Target sequence, a Streptomyces beta-lactamase: MIPMAQYKSARAEAEHTAALLRAALIRAGIPGNDAVRVCALVSGKGRAYVEVGTFPLSSVVKLLNALPLALVTDDHEDGPTLPAEAFG

Starting sequence, an 85-residue minibinder: GKNKIVFDVEAQPLPEEPDYVLLTIQLMIFNENEYLIDSDALPNLQFKKKDAKKELIKIIKRLMKKYKKYGLDDEFKEVIKEVKQ

Structure prediction before any mutation:
Amino acid sequence: MIPMAQYKSARAEAEHTAALLRAALIRAGIPGNDAVRVCALVSGKGRAYVEVGTFPLSSVVKLLNALPLALVTDDHEDGPTLPAEAFG
Amino acid sequence: GKNKIVFDVEAQPLPEEPDYVLLTIQLMIFNENEYLIDSDALPNLQFKKKDAKKELIKIIKRLMKKYKKYGLDDEFKEVIKEVKQ
């Protein structure tokens, strides 16, 4: 059961989060034409979500390089520190 | 009681291609008690800015036809009038 007020609240939340994600992608070096495709939507069940679409490989590499510790693990399982599984 | 719509359009200029815009369209259909009974979404539709109004009107006309069973023709026609202004 999805009342109109819930739709409007979910849309506002999605718009806010989409704006933060666009800004973060731009800070990571992703071109503006790619970042602008991040947009807010609300599902038919009233859930907020953010459409991110498809990025060129070069933009995905920039995103990968901007993510903290999760991308620097390169050792065997008995080696040094892994990210705390928090990303996974 | 009468069904109603919420019709949300976002337009985002392409910063590196200033003649173009992305339109994201969200249609929500509510019953007389304001509960959701149907919806549609058309994200990131790319048009030249000079064509965007015309293309948006075409899309609204398609949505009016697609959702004709809900008796919303007058509501869609009002949206078209506002877009033309």
């Amino acid at each position: 059961m999805i009342p109109m007020a819930q739709y409007k609240s979910a849309r506002a939340e999605a718009e806010h989060t989409a704006a933060l994600l666009r800004a973060a992608l731009i800070r990571a070096g992703i071109p503006g034409n790619d970042a602008v495709r991040v947009c807010a939507l609300v599902s038919g069940k009233g859930r907020a979500y953010v459409e991110v679409g498809t990025f060129p490989l070069s933009s995905v590499v920039k995103l990968l390089n901007a993510l903290p510790l999760a991308l620097v693990t390169d050792d065997h399982e008995d080696g040094p520190t892994l990210p705390a599984e928090a990303f996974g | 009681g009468k069904n109603k719509i919420v019709f949300d359009v976002e337009a985002q200029p392409l910063p590196e291609e200033p003649d173009y815009v992305l339109l994201t369209i969200q249609l929500m259909i509510f019953n007389e008690n304001e509960y959701l009974i149907d919806s549609d979404a058309l994200p990131n539709l790319q048009f030249k800015k000079k064509d965007a109004k015309k293309e948006l009107i075409k899309i609204i006309k398609r949505l009016m036809k697609k959702y004709k069973k809900y008796g919303l023709d007058d509501e869609f026609k009002e949206v078209i009038k506002e877009v033309k202004q």

The site includes the target's N-terminal Met1 to Pro3, a helix bearing Met4, Tyr7, Lys8, Arg11 and Glu15, and a stretch from Gly32 to Gly46 that runs through helix, strand and loop. The binder meets it with strands and their connecting loops. All structures and binding effects here are computed rather than measured, and they may be mistaken.

## Design 1: Gln26Phe

Binder Gln26, on strand 2, lies against target Tyr7 and Val42 and hydrogen-bonds to Arg11 and the Val42 backbone. The Gln26Phe variant should bind about as well as the starting design. The ring rests against target Arg11, Ala40 and Leu41, perhaps offsetting the lost hydrogen bonds. The starting design remains the current lead.

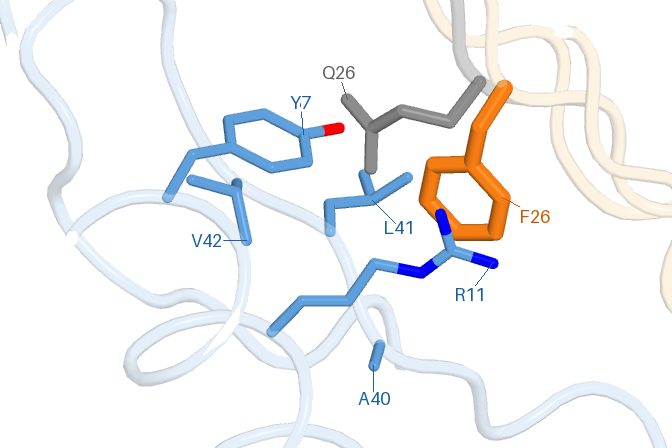
Gln26Phe, with the old side chain gray, the new one orange, and target Tyr7, Arg11, Ala40, Leu41 and Val42 blue. Only one of the repeated predictions is pictured each time, with dashes for its possible hydrogen bonds; some don't hold up in repeat predictions, and the text doesn't count them.

## Design 2: Lys4Glu/Val6Met/Leu36Arg

Consider the binder's Lys4, which has no stable contact, Val6, which touches target Met4, and Leu36, which pairs backbones with target Ile2 and contacts Gly44. Substituting all three is predicted to hurt binding severely. No reliable complex emerges. Arginine may suit the nonpolar Ile2 poorly, but its effect is not isolated.

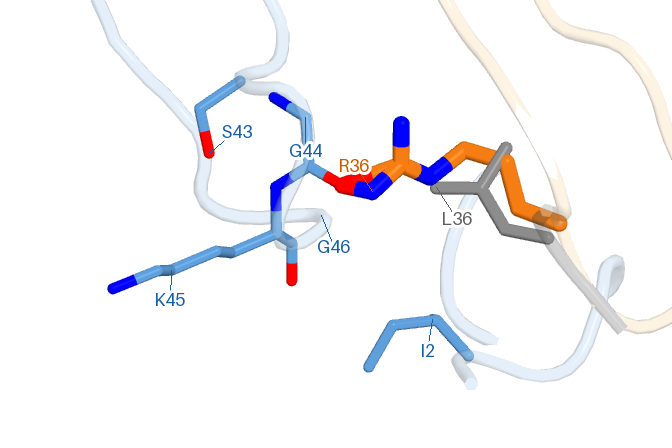
Leu36Arg beside target Ile2 and Ser43 to Gly46.

## Design 3: Pro15Ser/Glu34Trp/Tyr35Val

In the binder's loops, Pro15 sits against target Gly32, Asn33 and Val36, Glu34 pairs backbones with target Met4, and Tyr35 covers target Met1 and Pro3. The predicted bottom line: much poorer binding. The binder cannot be placed with confidence, possibly because two separate contact patches are disturbed at once.

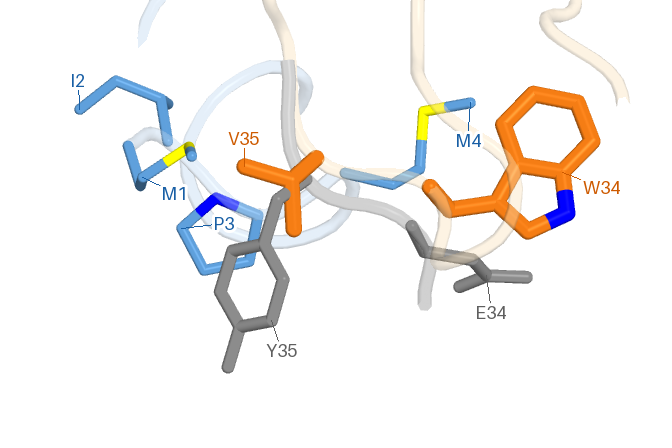
Tyr35Val and Glu34Trp beside target Met1 to Met4.

## Design 4: Gln26Ala

Alanine removes the amide with which binder Gln26 bonds to target Arg11 and Val42. This variant should bind far less tightly than the current lead, and it has no dependable docked structure. Phenylalanine also lacks the amide yet is tolerated, so the position probably needs either polar bonds or enough bulk to replace them.

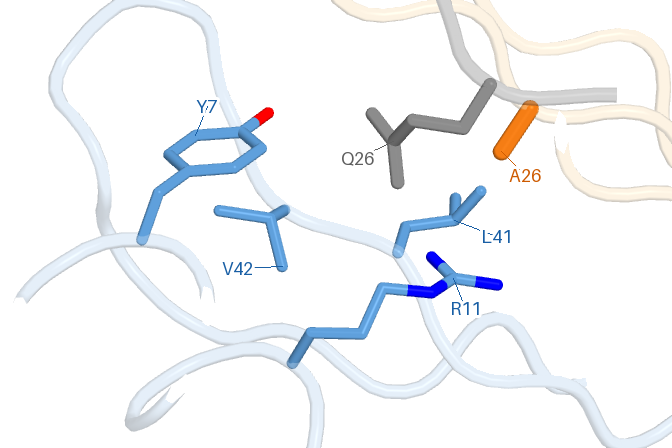
Gln26Ala among target Tyr7, Arg11, Leu41 and Val42.

## Design 5: Val6Asp/Ser39Gly

Let's talk about Val6Asp/Ser39Gly. Binder Val6, on strand 1, touches target Met4, while Ser39, on strand 3, grazes target Gly44. The pair is predicted to help binding. Asp6 hydrogen-bonds to target Tyr7, taking over from binder Asp8, and forms a salt bridge with target Arg11. Gly39 gains no contact, so charge pairing is the likelier explanation, although neither substitution is tested alone. This becomes the current lead.

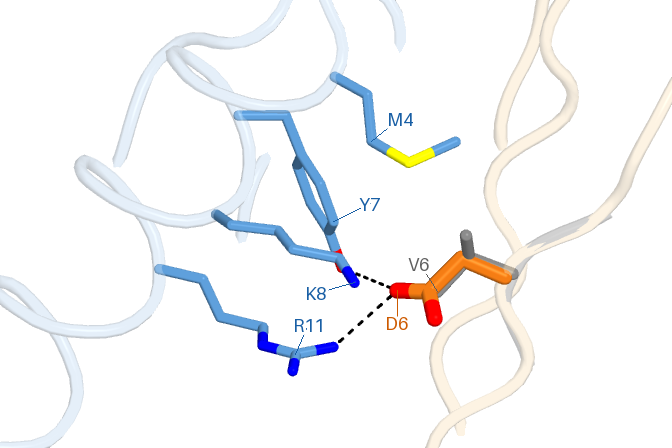
Val6Asp facing target Met4, Tyr7, Lys8 and Arg11.

## Design 6: Leu22Val

Binder Leu22, on strand 2, nestles against target Val36 and Arg37. Bottom line on Leu22Val: poorer predicted binding. Valine hardly reaches Val36, and binder Gln46 loses its hydrogen bond to Arg37. The shorter side chain apparently leaves this patch underfilled.

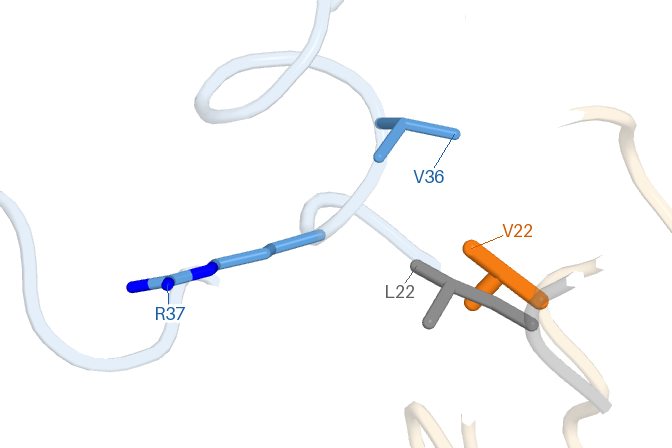
Leu22Val beside target Val36 and Arg37.

## Design 7: Met28Leu/Glu34Thr

Binder Met28, on strand 2, contacts target Tyr7 and Val42, and Glu34 lies against target Met4. The variant should bind much less tightly than the current lead. Leu28 keeps only Tyr7, while Thr34 retains the backbone bond to Met4 without the packing. Binder Asp6 also loses its bond to Tyr7. These small losses may add up.

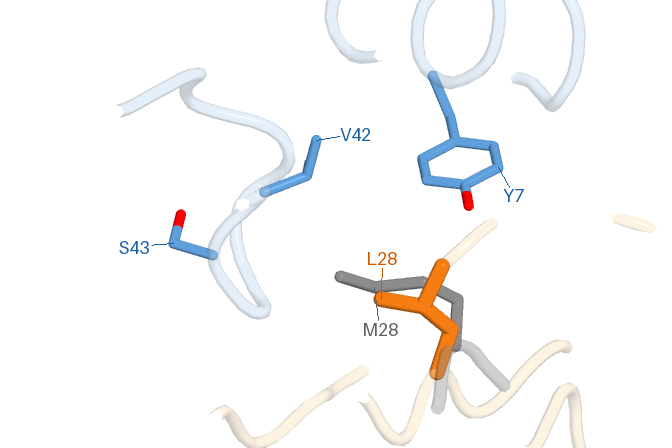
Met28Leu near target Tyr7, Val42 and Ser43.

## Design 8: Leu22Pro/Thr24Tyr

Now take two strand 2 positions: Leu22 contacts target Val36 and Arg37, and Thr24 skims target Cys39 and Leu41. The substitutions are expected to hurt binding badly, and no convincing complex forms. Proline lacks the backbone NH used in strand pairing, so it may distort the sheet.

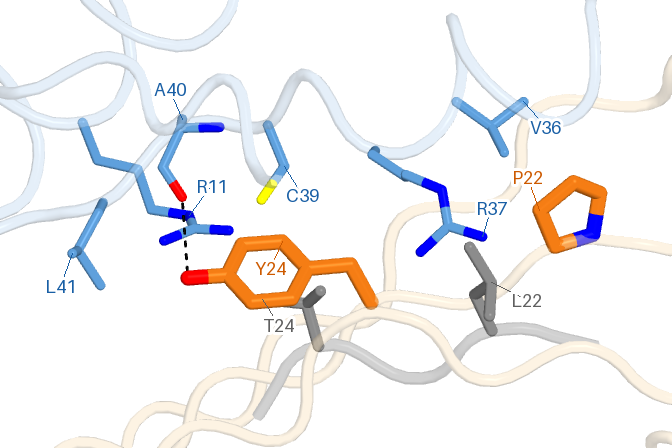
Thr24Tyr and Leu22Pro with target Arg11, Val36, Arg37 and Cys39 to Leu41.

## Design 9: Gln12Gly/Glu17Val/Phe30Leu

Binder Gln12 touches target Val36, Glu17 brushes target Asn33, and Phe30 rests on target Met4 and Tyr7. The computed verdict: far poorer binding. The binder's placement is uncertain, so contacts cannot explain this, though losing an aromatic ring and putting flexible glycine in strand 1 could both contribute.

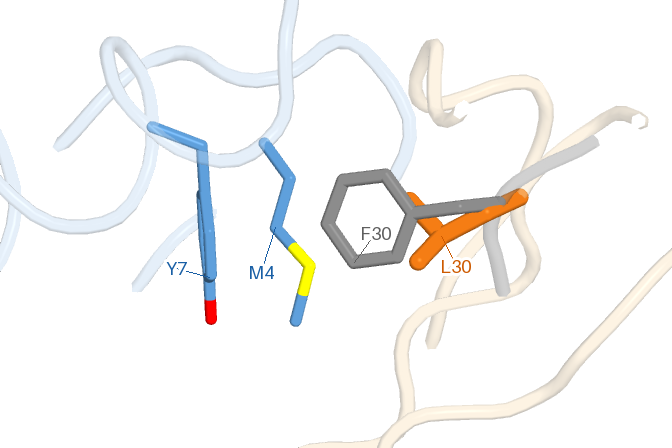
Phe30Leu beside target Met4 and Tyr7.

## Design 10: Pro15Asn/Phe30Met

Binder Pro15 meets target Gly32, Asn33 and Val36, while Phe30 covers target Met4 and Tyr7. This variant should bind far more weakly than the current lead. No trustworthy arrangement is found. Both substitutions exchange a rigid ring for a flexible chain, which may loosen the fit.

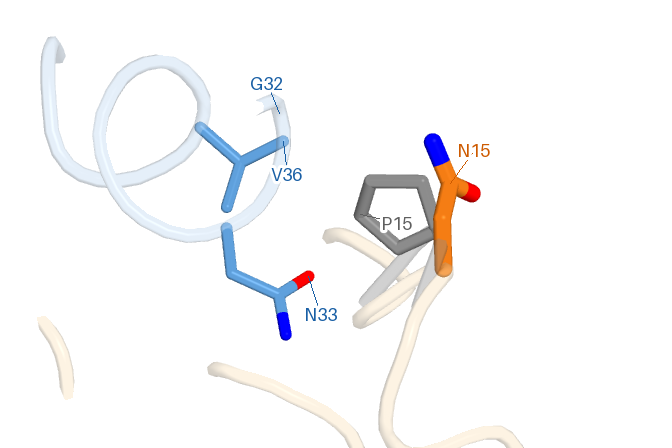
Pro15Asn near target Gly32, Asn33 and Val36.

## Design 11: Gln26Phe

Let's revisit Gln26Phe, now alongside Val6Asp/Ser39Gly. Here binder Gln26 touches target Leu41 and bonds to the Val42 backbone, but no longer to Arg11. The substitution is predicted to help binding, and it joins the current lead.

Phe26 again lies against target Arg11, Ala40 and Leu41, and binder Glu10 replaces Asp6 as the salt-bridge partner of Arg11. Glutamine has fewer bonds to give up in this background, which may explain why a previously neutral substitution now pays.

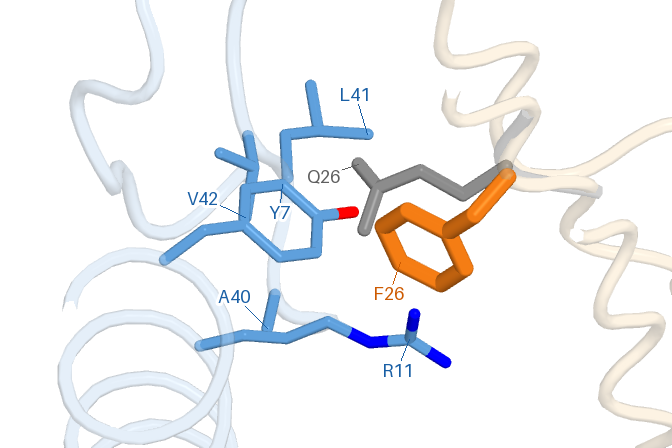
Gln26Phe among target Tyr7, Arg11 and Ala40 to Val42.

## Design 12: Asp8His

Binder Asp8, on strand 1, forms a salt bridge with target Arg11. Bottom line on Asp8His: predicted binding essentially unaffected. His8 still touches Arg11 and hydrogen-bonds to target Glu15. Binder Asp6 gains salt bridges to target Lys8 and Arg11 as binder Glu10 loses its own. The exchanges seem to cancel, and the current lead stays.

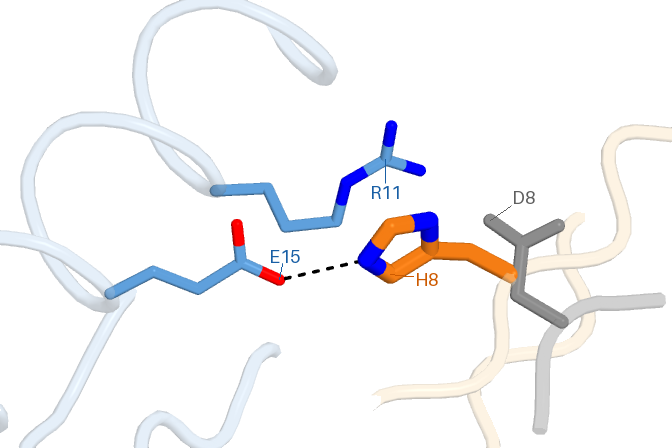
Asp8His facing target Arg11 and Glu15.

## Design 13: Asp8His/Met28Gly/Ala41Asp

Binder Asp8 pairs with target Arg11, Met28 now contacts target Met4 and Tyr7, and Ala41, on strand 3, scarcely reaches target Leu41 and Val42. The variant should bind more tightly than the current lead, and it takes over that role.

Asp41 presses against Leu41 and Val42 and hydrogen-bonds to the Val42 backbone. The Gly28 backbone bonds to Tyr7, perhaps because removing the side chain lets the tyrosine approach. His8 and Asp6 make the polar contacts seen in design 12. Since Asp8His alone is neutral, the gain probably involves one or both of its companions.

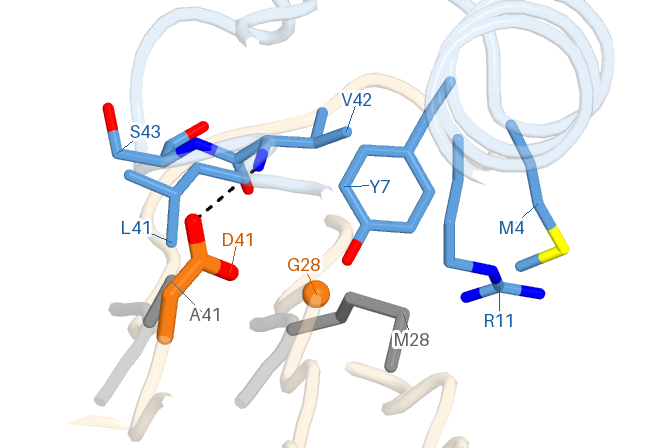
Ala41Asp and Met28Gly with target Met4, Tyr7, Arg11 and Leu41 to Ser43.

## Design 14: Glu16Asp/Glu34Ala/Asp41Gln

Consider three binder acids: Glu16 hydrogen-bonds to target Asn33, Glu34 lies against target Met4, and Asp41 bonds to the target's Val42 backbone. Replacing them is predicted to hurt binding greatly. No reliable complex remains to inspect, but altered side-chain reach at three separate contacts is a plausible cause.

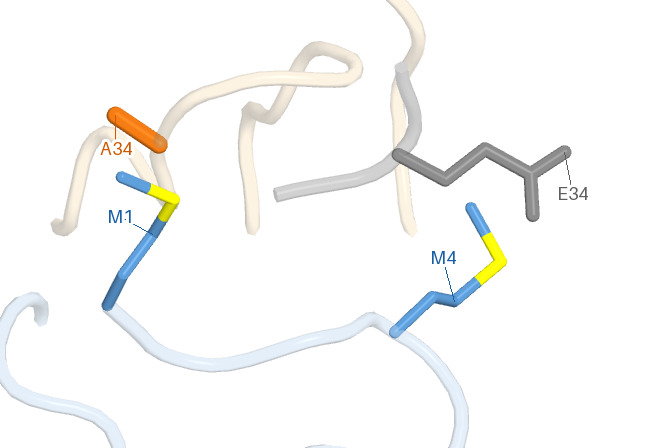
Glu34Ala, laid onto the earlier design's pose, near target Met1 and Met4.

## Design 15: Thr24Tyr/Tyr35Trp

Binder Thr24 lightly touches target Cys39 and Ala40, and Tyr35 covers target Met1 and Pro3. The modelled bottom line: poorer binding. Yet Tyr24 contacts Cys39 and bonds to the target's Val36 backbone, and Trp35 adds target Ile2. Binder Gln12 does lose target Arg22, but the contacts do not readily explain the decline.

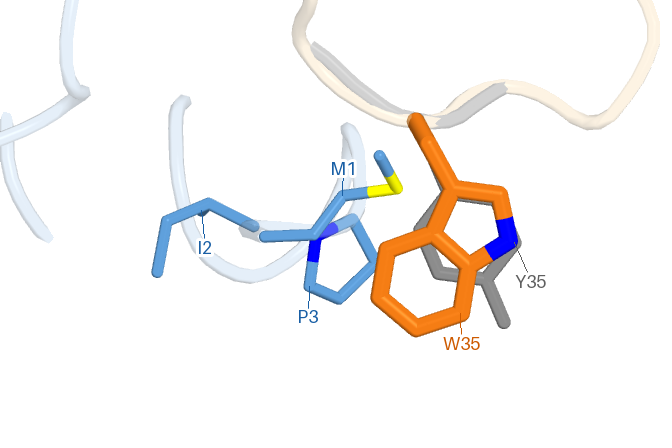
Tyr35Trp beside target Met1, Ile2 and Pro3.

## Design 16: Leu14Asp

Binder Leu14, in a loop, makes only glancing contact with target Asn33 and Val36. The Leu14Asp variant should bind less tightly than the current lead. Asp14 finds no stable partner, binder Glu16 loses its hydrogen bonds to Asn33, and binder Leu22 loses target Arg37. Leucine may help by holding its neighbours in position.

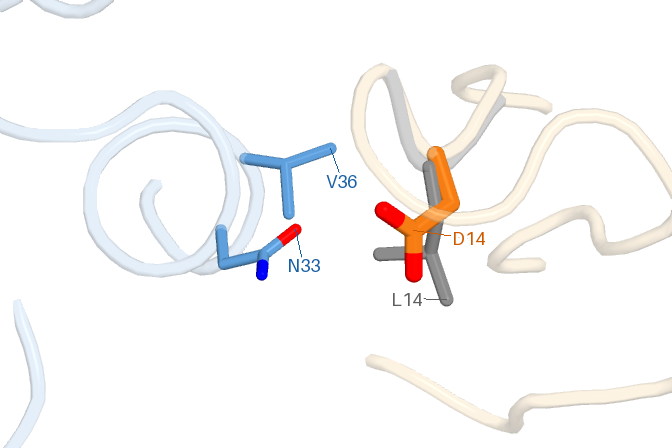
Leu14Asp near target Asn33 and Val36.

## Design 17: His8Asp/Phe26Tyr/Glu34Asp

Let's look at binder His8, bonded to target Glu15, Phe26, set against target Arg11, Ala40 and Leu41, and Glu34, on target Met4. These substitutions are predicted to hurt binding. Asp8 trades Glu15 for an Arg11 salt bridge, Tyr26 bonds to the Ala40 backbone but leaves Leu41, and Asp34 keeps Met4. Binder Asp6 no longer packs against target Tyr7, and Gly28 loses its bond to it, so the new polar contacts may cost more than they return.

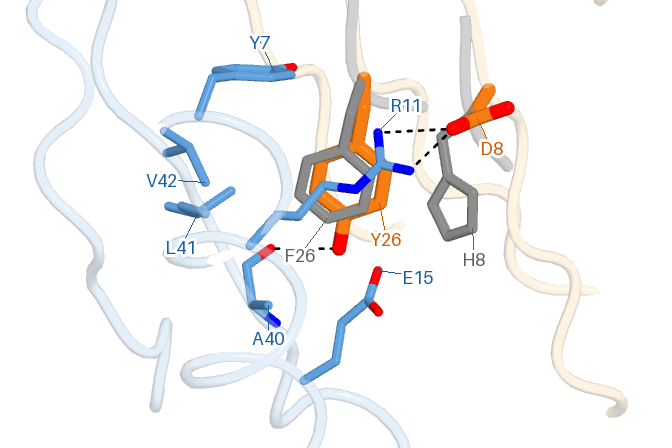
Phe26Tyr and His8Asp with target Tyr7, Arg11, Glu15 and Ala40 to Val42.

## What the predictions favor

The best design is design 13, carrying Val6Asp/Asp8His/Gln26Phe/Met28Gly/Ser39Gly/Ala41Asp. It is predicted to bind far better than the start, with a confidently modelled interface.

Its sequence: GKNKIDFHVEAQPLPEEPDYVLLTIFLGIFNENEYLIDGDDLPNLQFKKKDAKKELIKIIKRLMKKYKKYGLDDEFKEVIKEVKQ

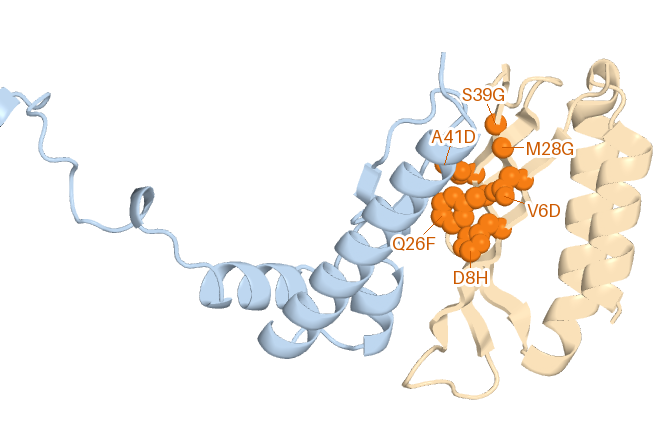
The final complex, with the target pale blue, the binder pale orange, and side chains that differ from the start as orange spheres.

Along the target's first helix, the predictions favor polar partners on binder strand 1: an acid at position 6 for target Lys8 and Arg11, and histidine or aspartate at 8. Beside them, phenylalanine at binder position 26 spans target Arg11, Ala40 and Leu41. Binder Gly28 and Asp41, favored in combination with His8, supply hydrogen bonds to target Tyr7 and the Val42 backbone.

On the flanks, the predictions favor keeping what is there. Binder Phe30, Glu34, Tyr35 and Leu36 hold the target's N-terminus through nonpolar contact and backbone pairing. Binder Pro15, Glu16, Leu22, Asn44 and Gln46 engage target Gly32 to Arg37, with leucine's reach preferred at 22.

The substitutions to avoid are alanine at binder position 26, valine at 22 and aspartate at 14. Every design altering binder Pro15, Phe30 or positions 34 to 36 is also predicted to bind worse, though always with other substitutions present. Larger rings and extra contacts do not guarantee better predicted binding, and a neutral substitution is worth retesting once its neighbours change.